# Substitutions in a nanobody designed against bacterial ribosomal protein uL23

The starting design was a 119-residue nanobody (VHH), modelled with all its CDR loops against uL23, a protein of the bacterial large ribosomal subunit.

Starting nanobody: QVQLVESGGGLVQAGGSLRLSCAASGSISSVWLTGWYRQAPGKQRELVATITSGGSTSYADSVKGRFTISRDNAKNTVYLQMNSLKPEDTAVYYCRHFDYGDEDGGSYWGQGTQVTVSS

Target sequence used: MQLHDVLIRPVITEKSTKLMEENKYTFRVPLTANKVQIRQAVEKIFNVKVEKVATIRVLGKTKRMGRTQGKRSDYKKAIVTLKAGESITLFEGV

This is the structural model for those sequences.
């Protein structure tokens, strides 16, 4: 897995947006990604220093798909805390 | 599906400049990250520069101060301005867009553009 394949997408919610005020950034990452890979990816892609990485496995929810019922796959979130003085501007106005 | 076309490559003497373009066939409003990559013959593809939709940029140490990445949302295009080119910059250059329009995310590559820097 290449380093820049570790970050699938940013997670943008009311909670994650509030966390950005604390210099914390939330990403969806592969289930197989570990904290070392996530730290390295964020540091390389954004040229920042990472203080801490927390990971959360989120269980997939059951979803109706036509006449059948299927479960969405589990996914992993990473909450990445940057060192003081570091920041990432992911989007305009954020 | 959005298609990416890199252009602006060519043959240039050391010390010269080129401007690469990564033009998308549709809107890049949901592209949160773009990377320029390069691959020289016999080497692994390496990240050269990134830009977020918010304008944060990052560069490989080997190109800092010489290359500038920029994004023009109105033209759905990302650029790589390459100044003070060296023979070591010779490679095929690729752009890659990372999109969050799909819940699961995704990325797309262009076909690449050749850059050759003669000594």
């Amino acid at each position: 897995m290449q380093l820049h394949d570790v970050l699938i997408r940013p997670v943008i919610t009311e909670k994650s947006t509030k966390l950005m005020e604390e210099n914390k950034y939330t990403f969806r990452v592969p289930l197989t990604a570990n904290k070392v890979q996530i730290r390295q990816a964020v540091e390389k892609i954004f040229n920042v220093k990472v203080e801490k990485v927390a990971t959360i496995r989120v269980l997939g929810k059951t979803k109706r798909m036509g006449r059948t019922q299927g479960k969405r796959s589990d996914y992993k979130k990473a909450i990445v805390t940057l060192k003081a003085g570091e920041s990432i501007t992911l989007f305009e106005g954020v | 599906q959005v298609q990416l076309v890199e252009s602006g490559g060519g043959l240039v003497q050391a010390g010269g400049s080129l401007r690469l373009s990564c033009a998308a066939s549709g809107s890049i409003s949901s592209v949160w990250l773009t990377g320029w990559y390069r691959q020289a013959p016999g080497k692994q593809r390496e990240l050269v520069a990134t830009i977020t939709s918010g304008g944060s940029t990052s560069y490989a140490d080997s190109v800092k101060g010489r290359f500038t990445i920029s994004r023009d949302n109105a033209k759905n295009t990302v650029y790589l301005q390459m100044n003070s080119l060296k023979p070591e910059d010779t490679a095929v250059y690729y752009c890659r867009h990372f999109d969050y329009g799909d819940e699961d995310g995704g990325s797309y590559w262009g076909q690449g553009t050749q850059v050759t820097v003669s000594s």

Residues are numbered sequentially along each chain, without an antibody numbering scheme. The nanobody's CDR2 lay against target F46 and hydrogen-bonded to the target backbone at I45, T89 and L90. From CDR1, W32 rested on target R9, P10 and F91, and L33 on target I45. In CDR3, R96, E103 and D104 formed salt bridges with target D5, R72 and R28, respectively.

All structures and outcomes here came from computational prediction, and none was measured in an experiment. Each candidate was made from, and compared with, the best design so far, called the incumbent.

## 1. G54A+S58D

G54A+S58D sharply decreased predicted affinity. In the starting CDR2, G54 made a backbone hydrogen bond with target L90, and S58 lay against target F46 and N47. The candidate could not be placed reliably. A methyl group may have strained the loop, or a carboxylate may have suited the aromatic neighbor poorly.

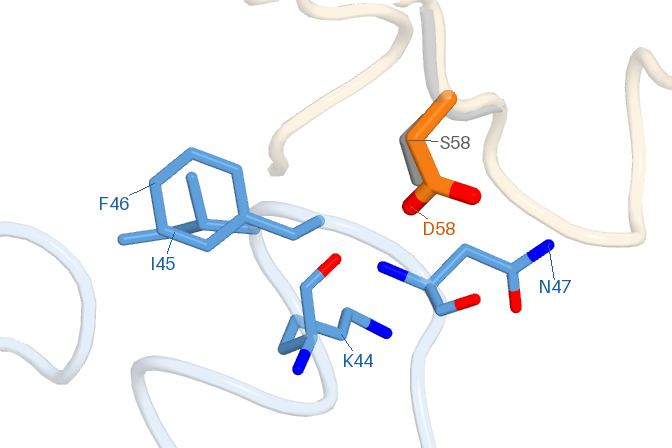
S58D overlaid on the earlier pose near target F46 and N47, with the old side chain gray, the new one orange and target residues blue. Throughout, dashed lines are the polar contacts of just the one model drawn; the text goes by what most predictions agree on, which may be fewer bonds.

## 2. R96G

R96G, in CDR3, was computed to be strongly unfavorable. The arginine had hydrogen-bonded to target H4 and formed a salt bridge with target D5. Glycine has no side chain to do either, and no dependable pose emerged, suggesting that this charge pair helped anchor the nanobody.

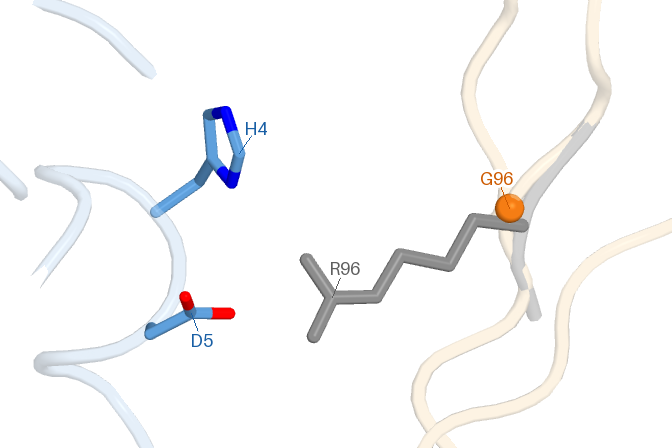
R96G superimposed on the earlier pose beside target H4 and D5.

## 3. T52I

Predicted affinity fell steeply with T52I in CDR2. Isoleucine still touched target F46 but lost threonine's packing against target L90 and its hydrogen bond to the target T89 backbone. Nearby, binder S56 lost its bond to T89, and binder S58 its contact with F46. The small, hydroxyl-bearing side chain probably helped seat the whole loop.

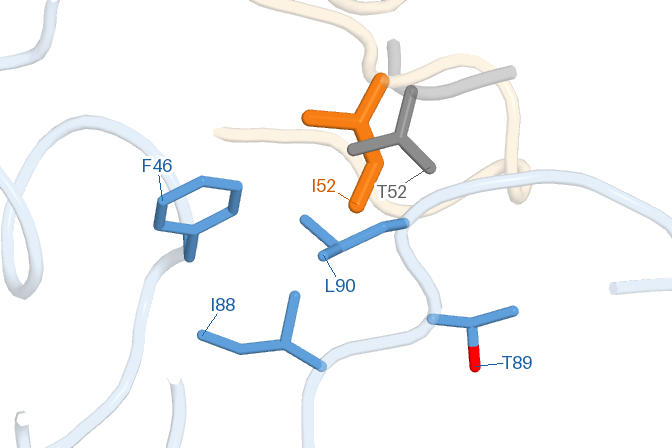
T52I among target F46, I88, T89 and L90.

## 4. S56W+S58R

S56W+S58R produced a large decrease in predicted affinity. Binder S56 had bonded to the backbone of target T89, while S58 met target F46 and N47. With both serines replaced by bulky residues, the pose was uncertain. Crowding along CDR2 is plausible, though neither substitution can be singled out.

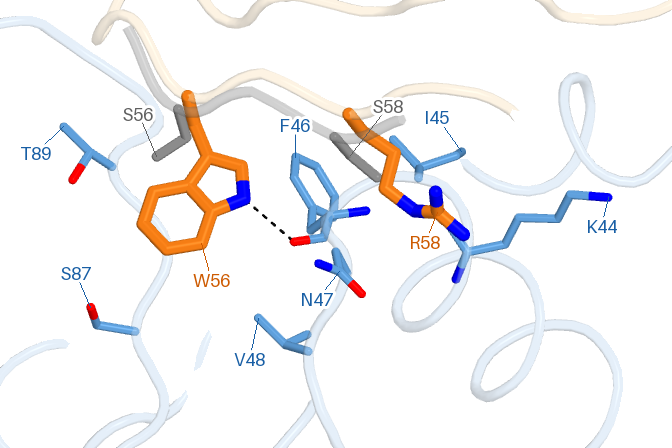
S56W+S58R with target F46, N47, S87 and T89.

## 5. T52R

T52R was highly unfavorable in the computation. It replaced the threonine that fitted against target F46 and L90 and bonded to the T89 backbone, and it left no credible placement. Together with T52I, this suggested that neither a larger hydrophobe nor a long cation could do the compact threonine's job.

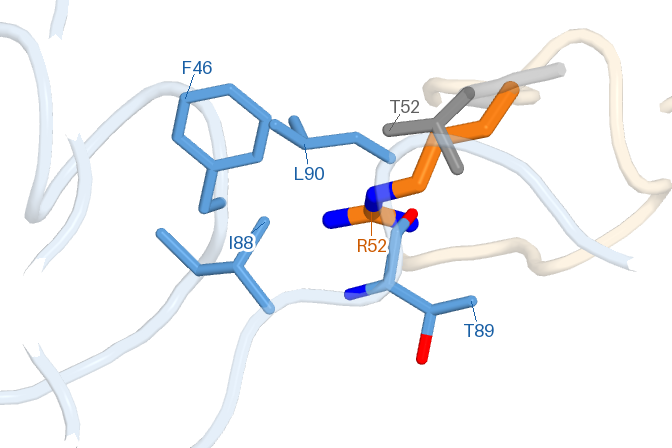
T52R next to target F46, T89 and L90.

## 6. G54R+G55Y

With G54R+G55Y, predicted affinity decreased greatly. Binder R54 spread over target T89 through E92 but lacked glycine's backbone bond to L90. Binder G55 had only grazed T89, and Y55 found no lasting partner. Binder T52 and S56 also lost their bonds to T89, so the new packing apparently came at the cost of CDR2's backbone recognition.

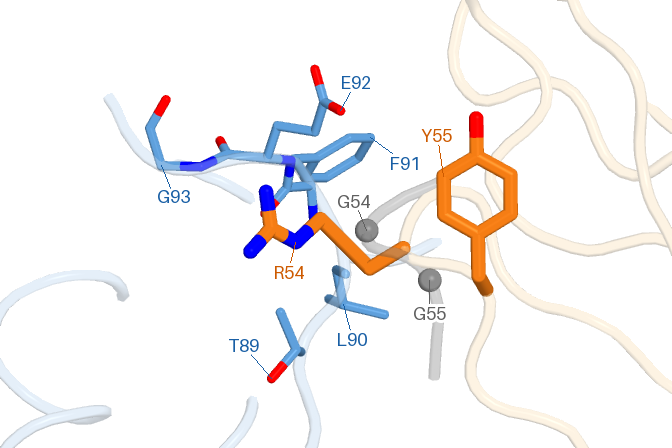
G54R+G55Y along target T89 through G93.

## 7. S56Q

S56Q increased predicted affinity. Serine at this CDR2 position had reached only the backbone of target T89, whereas glutamine hydrogen-bonded to the backbones of target F46, S87 and T89. Its greater length and its amide, both donor and acceptor, seem to have let it bridge the target's helix and adjacent loop. This candidate became the incumbent.

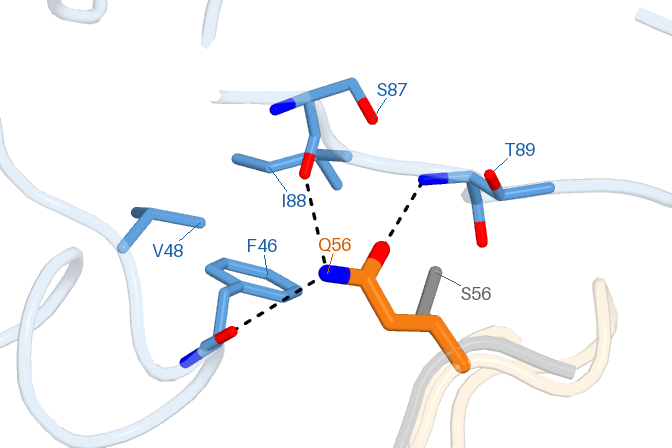
S56Q with target F46, S87, I88 and T89.

## 8. T50W+S58L

T50W+S58L was computed to be very unfavorable. In the incumbent's CDR2, T50 hydrogen-bonded to the backbone of target I45, and S58 now bonded to that of target K44. Both hydroxyls gave way to larger, mostly nonpolar groups, and no reliable complex was predicted. Lost bonds, added bulk or both could have been responsible.

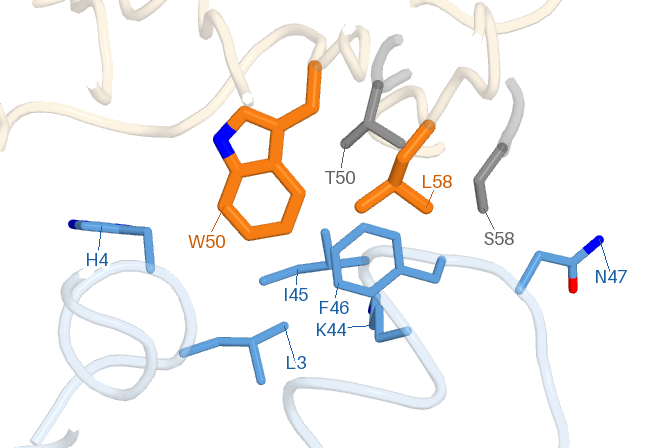
T50W+S58L near target L3, H4 and K44 through N47.

## 9. G54S

G54S lowered predicted affinity by a wide margin. Serine touched target T89 and bonded to its backbone, but glycine's main-chain bond with target L90 disappeared. Glycine can adopt backbone angles that are costly for other residues, which may explain why such a small addition mattered so much.

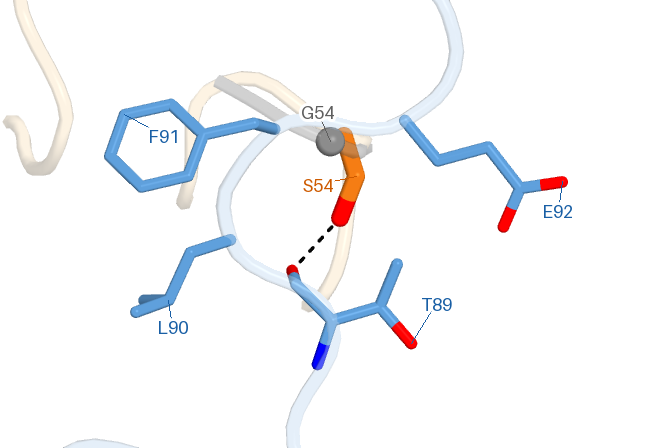
G54S beside target T89, L90, F91 and E92.

## 10. T50E+S58G

A large drop in predicted affinity followed T50E+S58G. The substitutions removed the hydroxyls of binder T50 and S58, which had bonded to the target backbone at I45 and K44, and the candidate had no well-defined pose. Glutamate normally cannot donate a side-chain hydrogen bond and is costly to bury, while glycine may have loosened the strand.

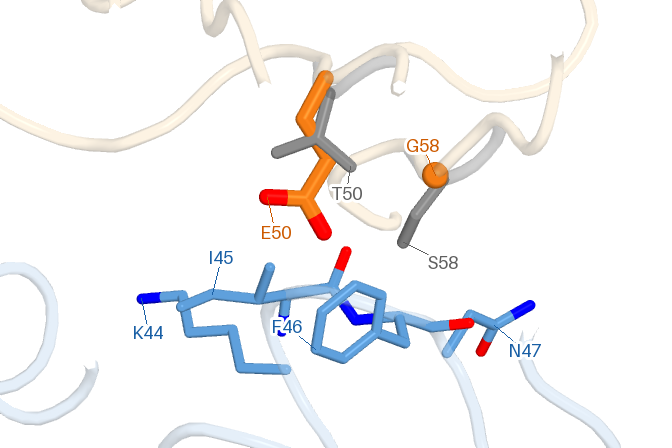
T50E+S58G laid over the earlier pose by target K44 through N47.

## 11. G54I

G54I was computed to be unfavorable. Isoleucine packed against target T89 and F91, but binder positions 53 and 54 both lost their main-chain bonds with target L90, and binder T52 let go of T89 and L90. The penalty was milder than for serine, so size alone did not explain this position's behavior; hydrophobic contact may have partly compensated.

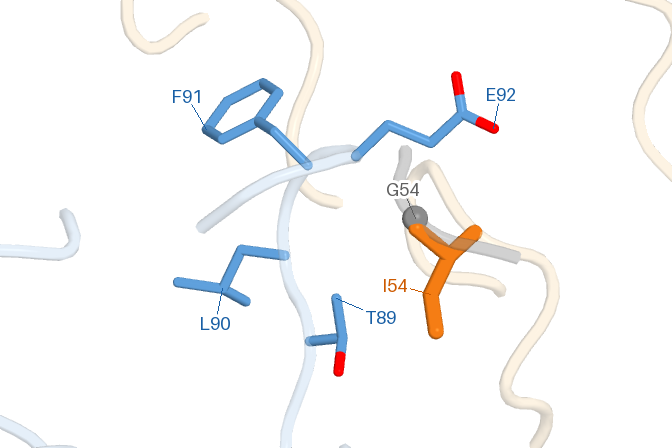
G54I against target T89 through E92.

## 12. S53A+R96K

Predicted affinity rose with S53A+R96K. In CDR2, A53 gave up serine's side-chain bond to target L90, kept the main-chain bond and gained packing against target F91. In CDR3, K96 preserved the salt bridge to target D5 and bonded to the backbone of target H4. Binder W32 also gained contact with target F27 and L90, and framework L47 with target L3. The interface seemed to settle more closely, though the credit cannot be divided. Both substitutions were carried forward.

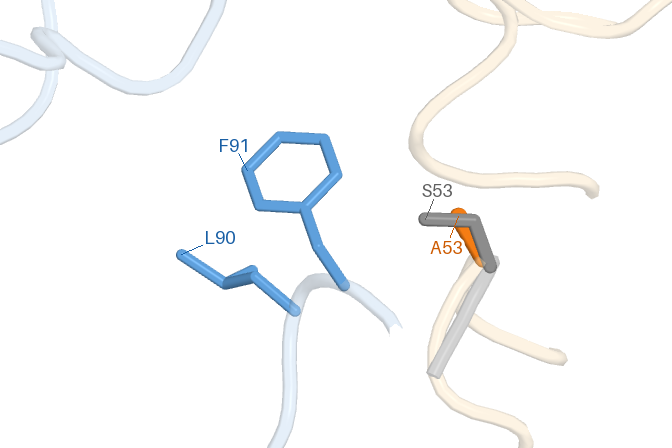
S53A with target L90 and F91.

## 13. W32V+T50L

W32V+T50L severely decreased predicted affinity. The indole of binder W32 had covered target R9, P10, F27, L90 and F91, while binder T50 both touched and hydrogen-bonded to target I45. No trustworthy pose remained. Valine was probably too small for that patch and leucine lacked the hydroxyl, but their effects were not separated.

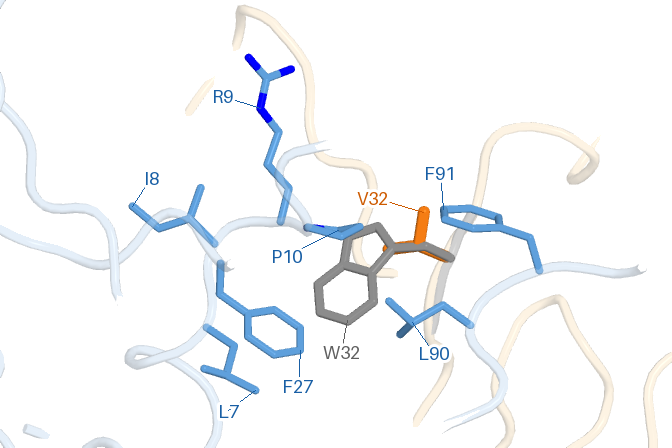
W32V overlaid on the earlier pose among target R9, P10, F27, L90 and F91.

## 14. L33V+A53D

The computed effect of L33V+A53D was strongly unfavorable. Binder L33 had rested on target I45, and binder A53 had paired with the target L90 backbone while touching F91. The candidate's placement was unresolved. Valine may have fallen short of I45, and aspartate would have brought negative charge near target F91 and E92.

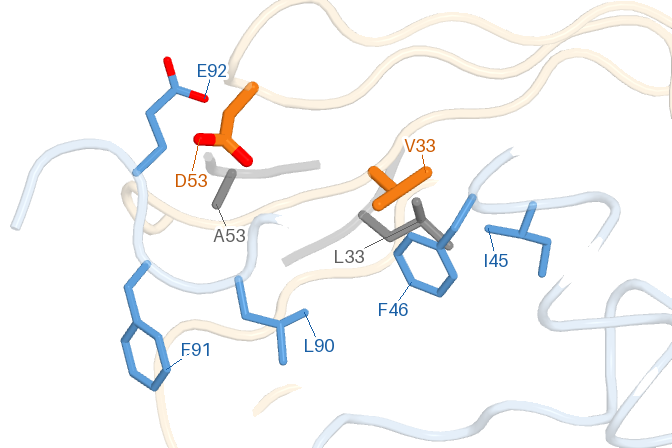
L33V+A53D with target I45, F46, L90, F91 and E92.

## 15. G54N

G54N decreased predicted affinity. Asparagine retained the main-chain bond with target L90, packed against target T89 and F91, and bonded to the target E92 backbone. Elsewhere, binder Y100 gained contact with target P10, while binder Q56 lost its bond to target F46. These contacts, mostly gains, do not readily explain the decrease; backbone strain is one possibility.

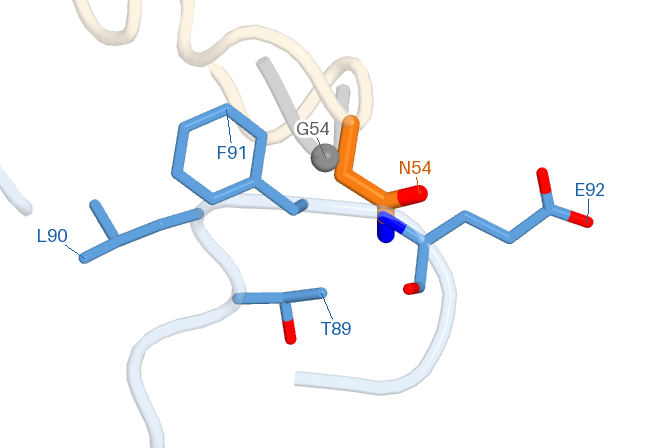
G54N alongside target T89 through E92.

## 16. Q56M+Y100L

Q56M+Y100L was computed to be favorable. Binder M56 exchanged glutamine's hydrogen bonds for packing against target F46, I88 and T89. In CDR3, Y100 had lain against target R9 and F91; L100 kept the F91 contact, met target P10 and bonded to R9 through its own backbone. Aliphatic side chains plausibly suited these largely nonpolar surfaces, although neither substitution was tested alone. The pair joined the incumbent.

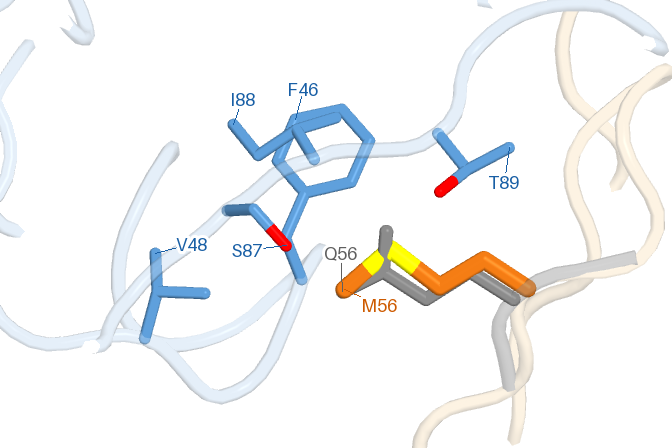
Q56M among target F46, V48, S87, I88 and T89.

## 17. S58R+L100F

Predicted affinity dropped sharply with S58R+L100F. Binder R58 added target N47 to serine's contact with F46. Binder F100 touched target R9, P10, I12 and F91 but lacked leucine's backbone bond to R9, and binder T50 no longer packed against target I45. Those losses may have outweighed the wider packing, but the contacts leave the size of the decrease unexplained.

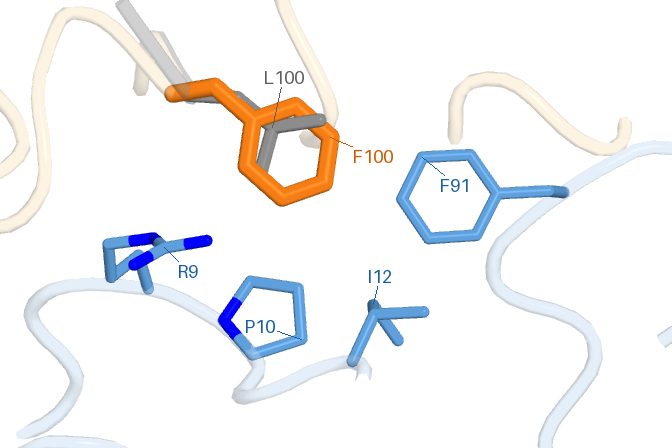
L100F with target R9, P10, I12 and F91.

## 18. A53W

A53W reduced predicted affinity. Tryptophan lay against target F91 and E92, but alanine's main-chain hydrogen bond with target L90 was gone. Accommodating the large ring probably shifted CDR2 enough to spoil that pairing.

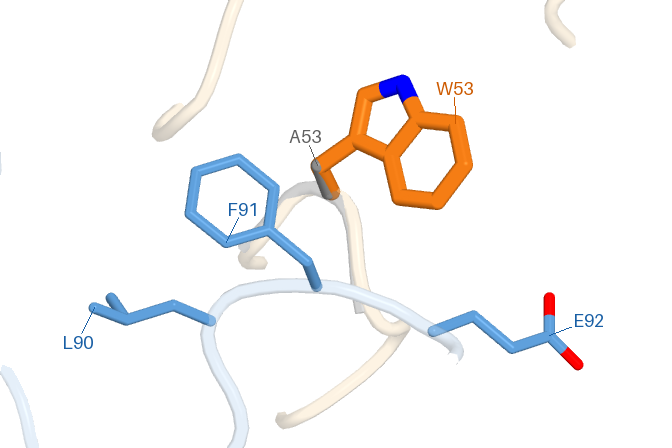
A53W beside target L90, F91 and E92.

## 19. L33P+L100F

L33P+L100F was computed to be highly unfavorable. In the incumbent, L33 touched target I45, and L100 engaged target R9, P10 and F91. The candidate yielded no convincing pose. Proline may have distorted CDR1, but L100F also appeared in candidate 17, so either substitution could have contributed.

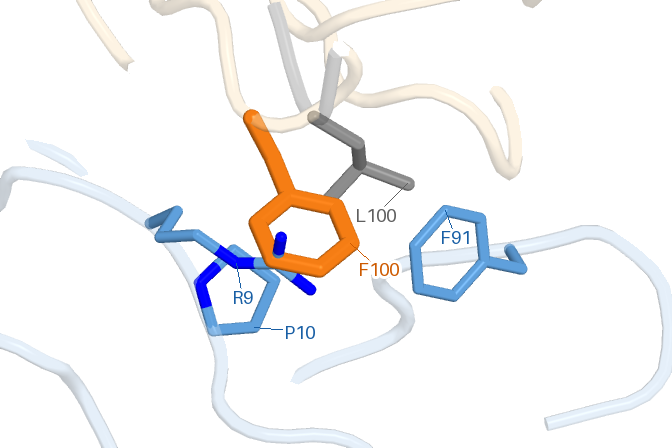
L100F superimposed on the earlier pose near target R9, P10 and F91.

## The resulting design and the target's preferences

The best design was candidate 16, which carried S53A+S56M+R96K+Y100L relative to the start. Its predicted affinity was far higher than the starting design's, and its interface was modelled with confidence.

Final nanobody: QVQLVESGGGLVQAGGSLRLSCAASGSISSVWLTGWYRQAPGKQRELVATITAGGMTSYADSVKGRFTISRDNAKNTVYLQMNSLKPEDTAVYYCKHFDLGDEDGGSYWGQGTQVTVSS

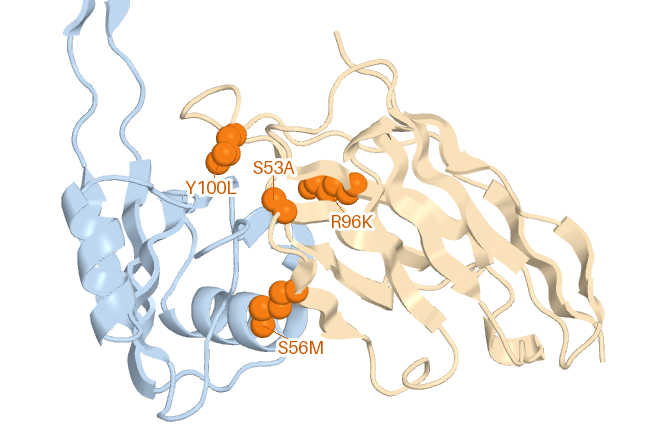
The whole final complex, with the target pale blue, the binder pale orange and side chains that differ from the start as orange spheres.

The predictions favored a CDR2 that paired closely with the target backbone at T89 and L90. That meant threonine at binder position 52, a small residue such as alanine at 53, and glycine at 54. Position 56 had room for a longer, flexible side chain: glutamine helped on its own, and methionine, introduced with L100, packed against target F46 and I88.

Around this core, the favored design placed W32 and L100 on the target P10 and F91 patch, and L33 on target I45. It kept small hydroxyl residues at binder positions 50 and 58. The evidence for all these positions came from paired substitutions and is therefore less specific. A positive charge at binder position 96 was favored opposite target D5, with either arginine or lysine forming the salt bridge.

The predictions argued against removing that charge or replacing binder T52 or G54, and, less directly, against adding bulk or charge at 50 and 58. Extra side-chain packing did not make up for disrupted backbone pairing with target L90.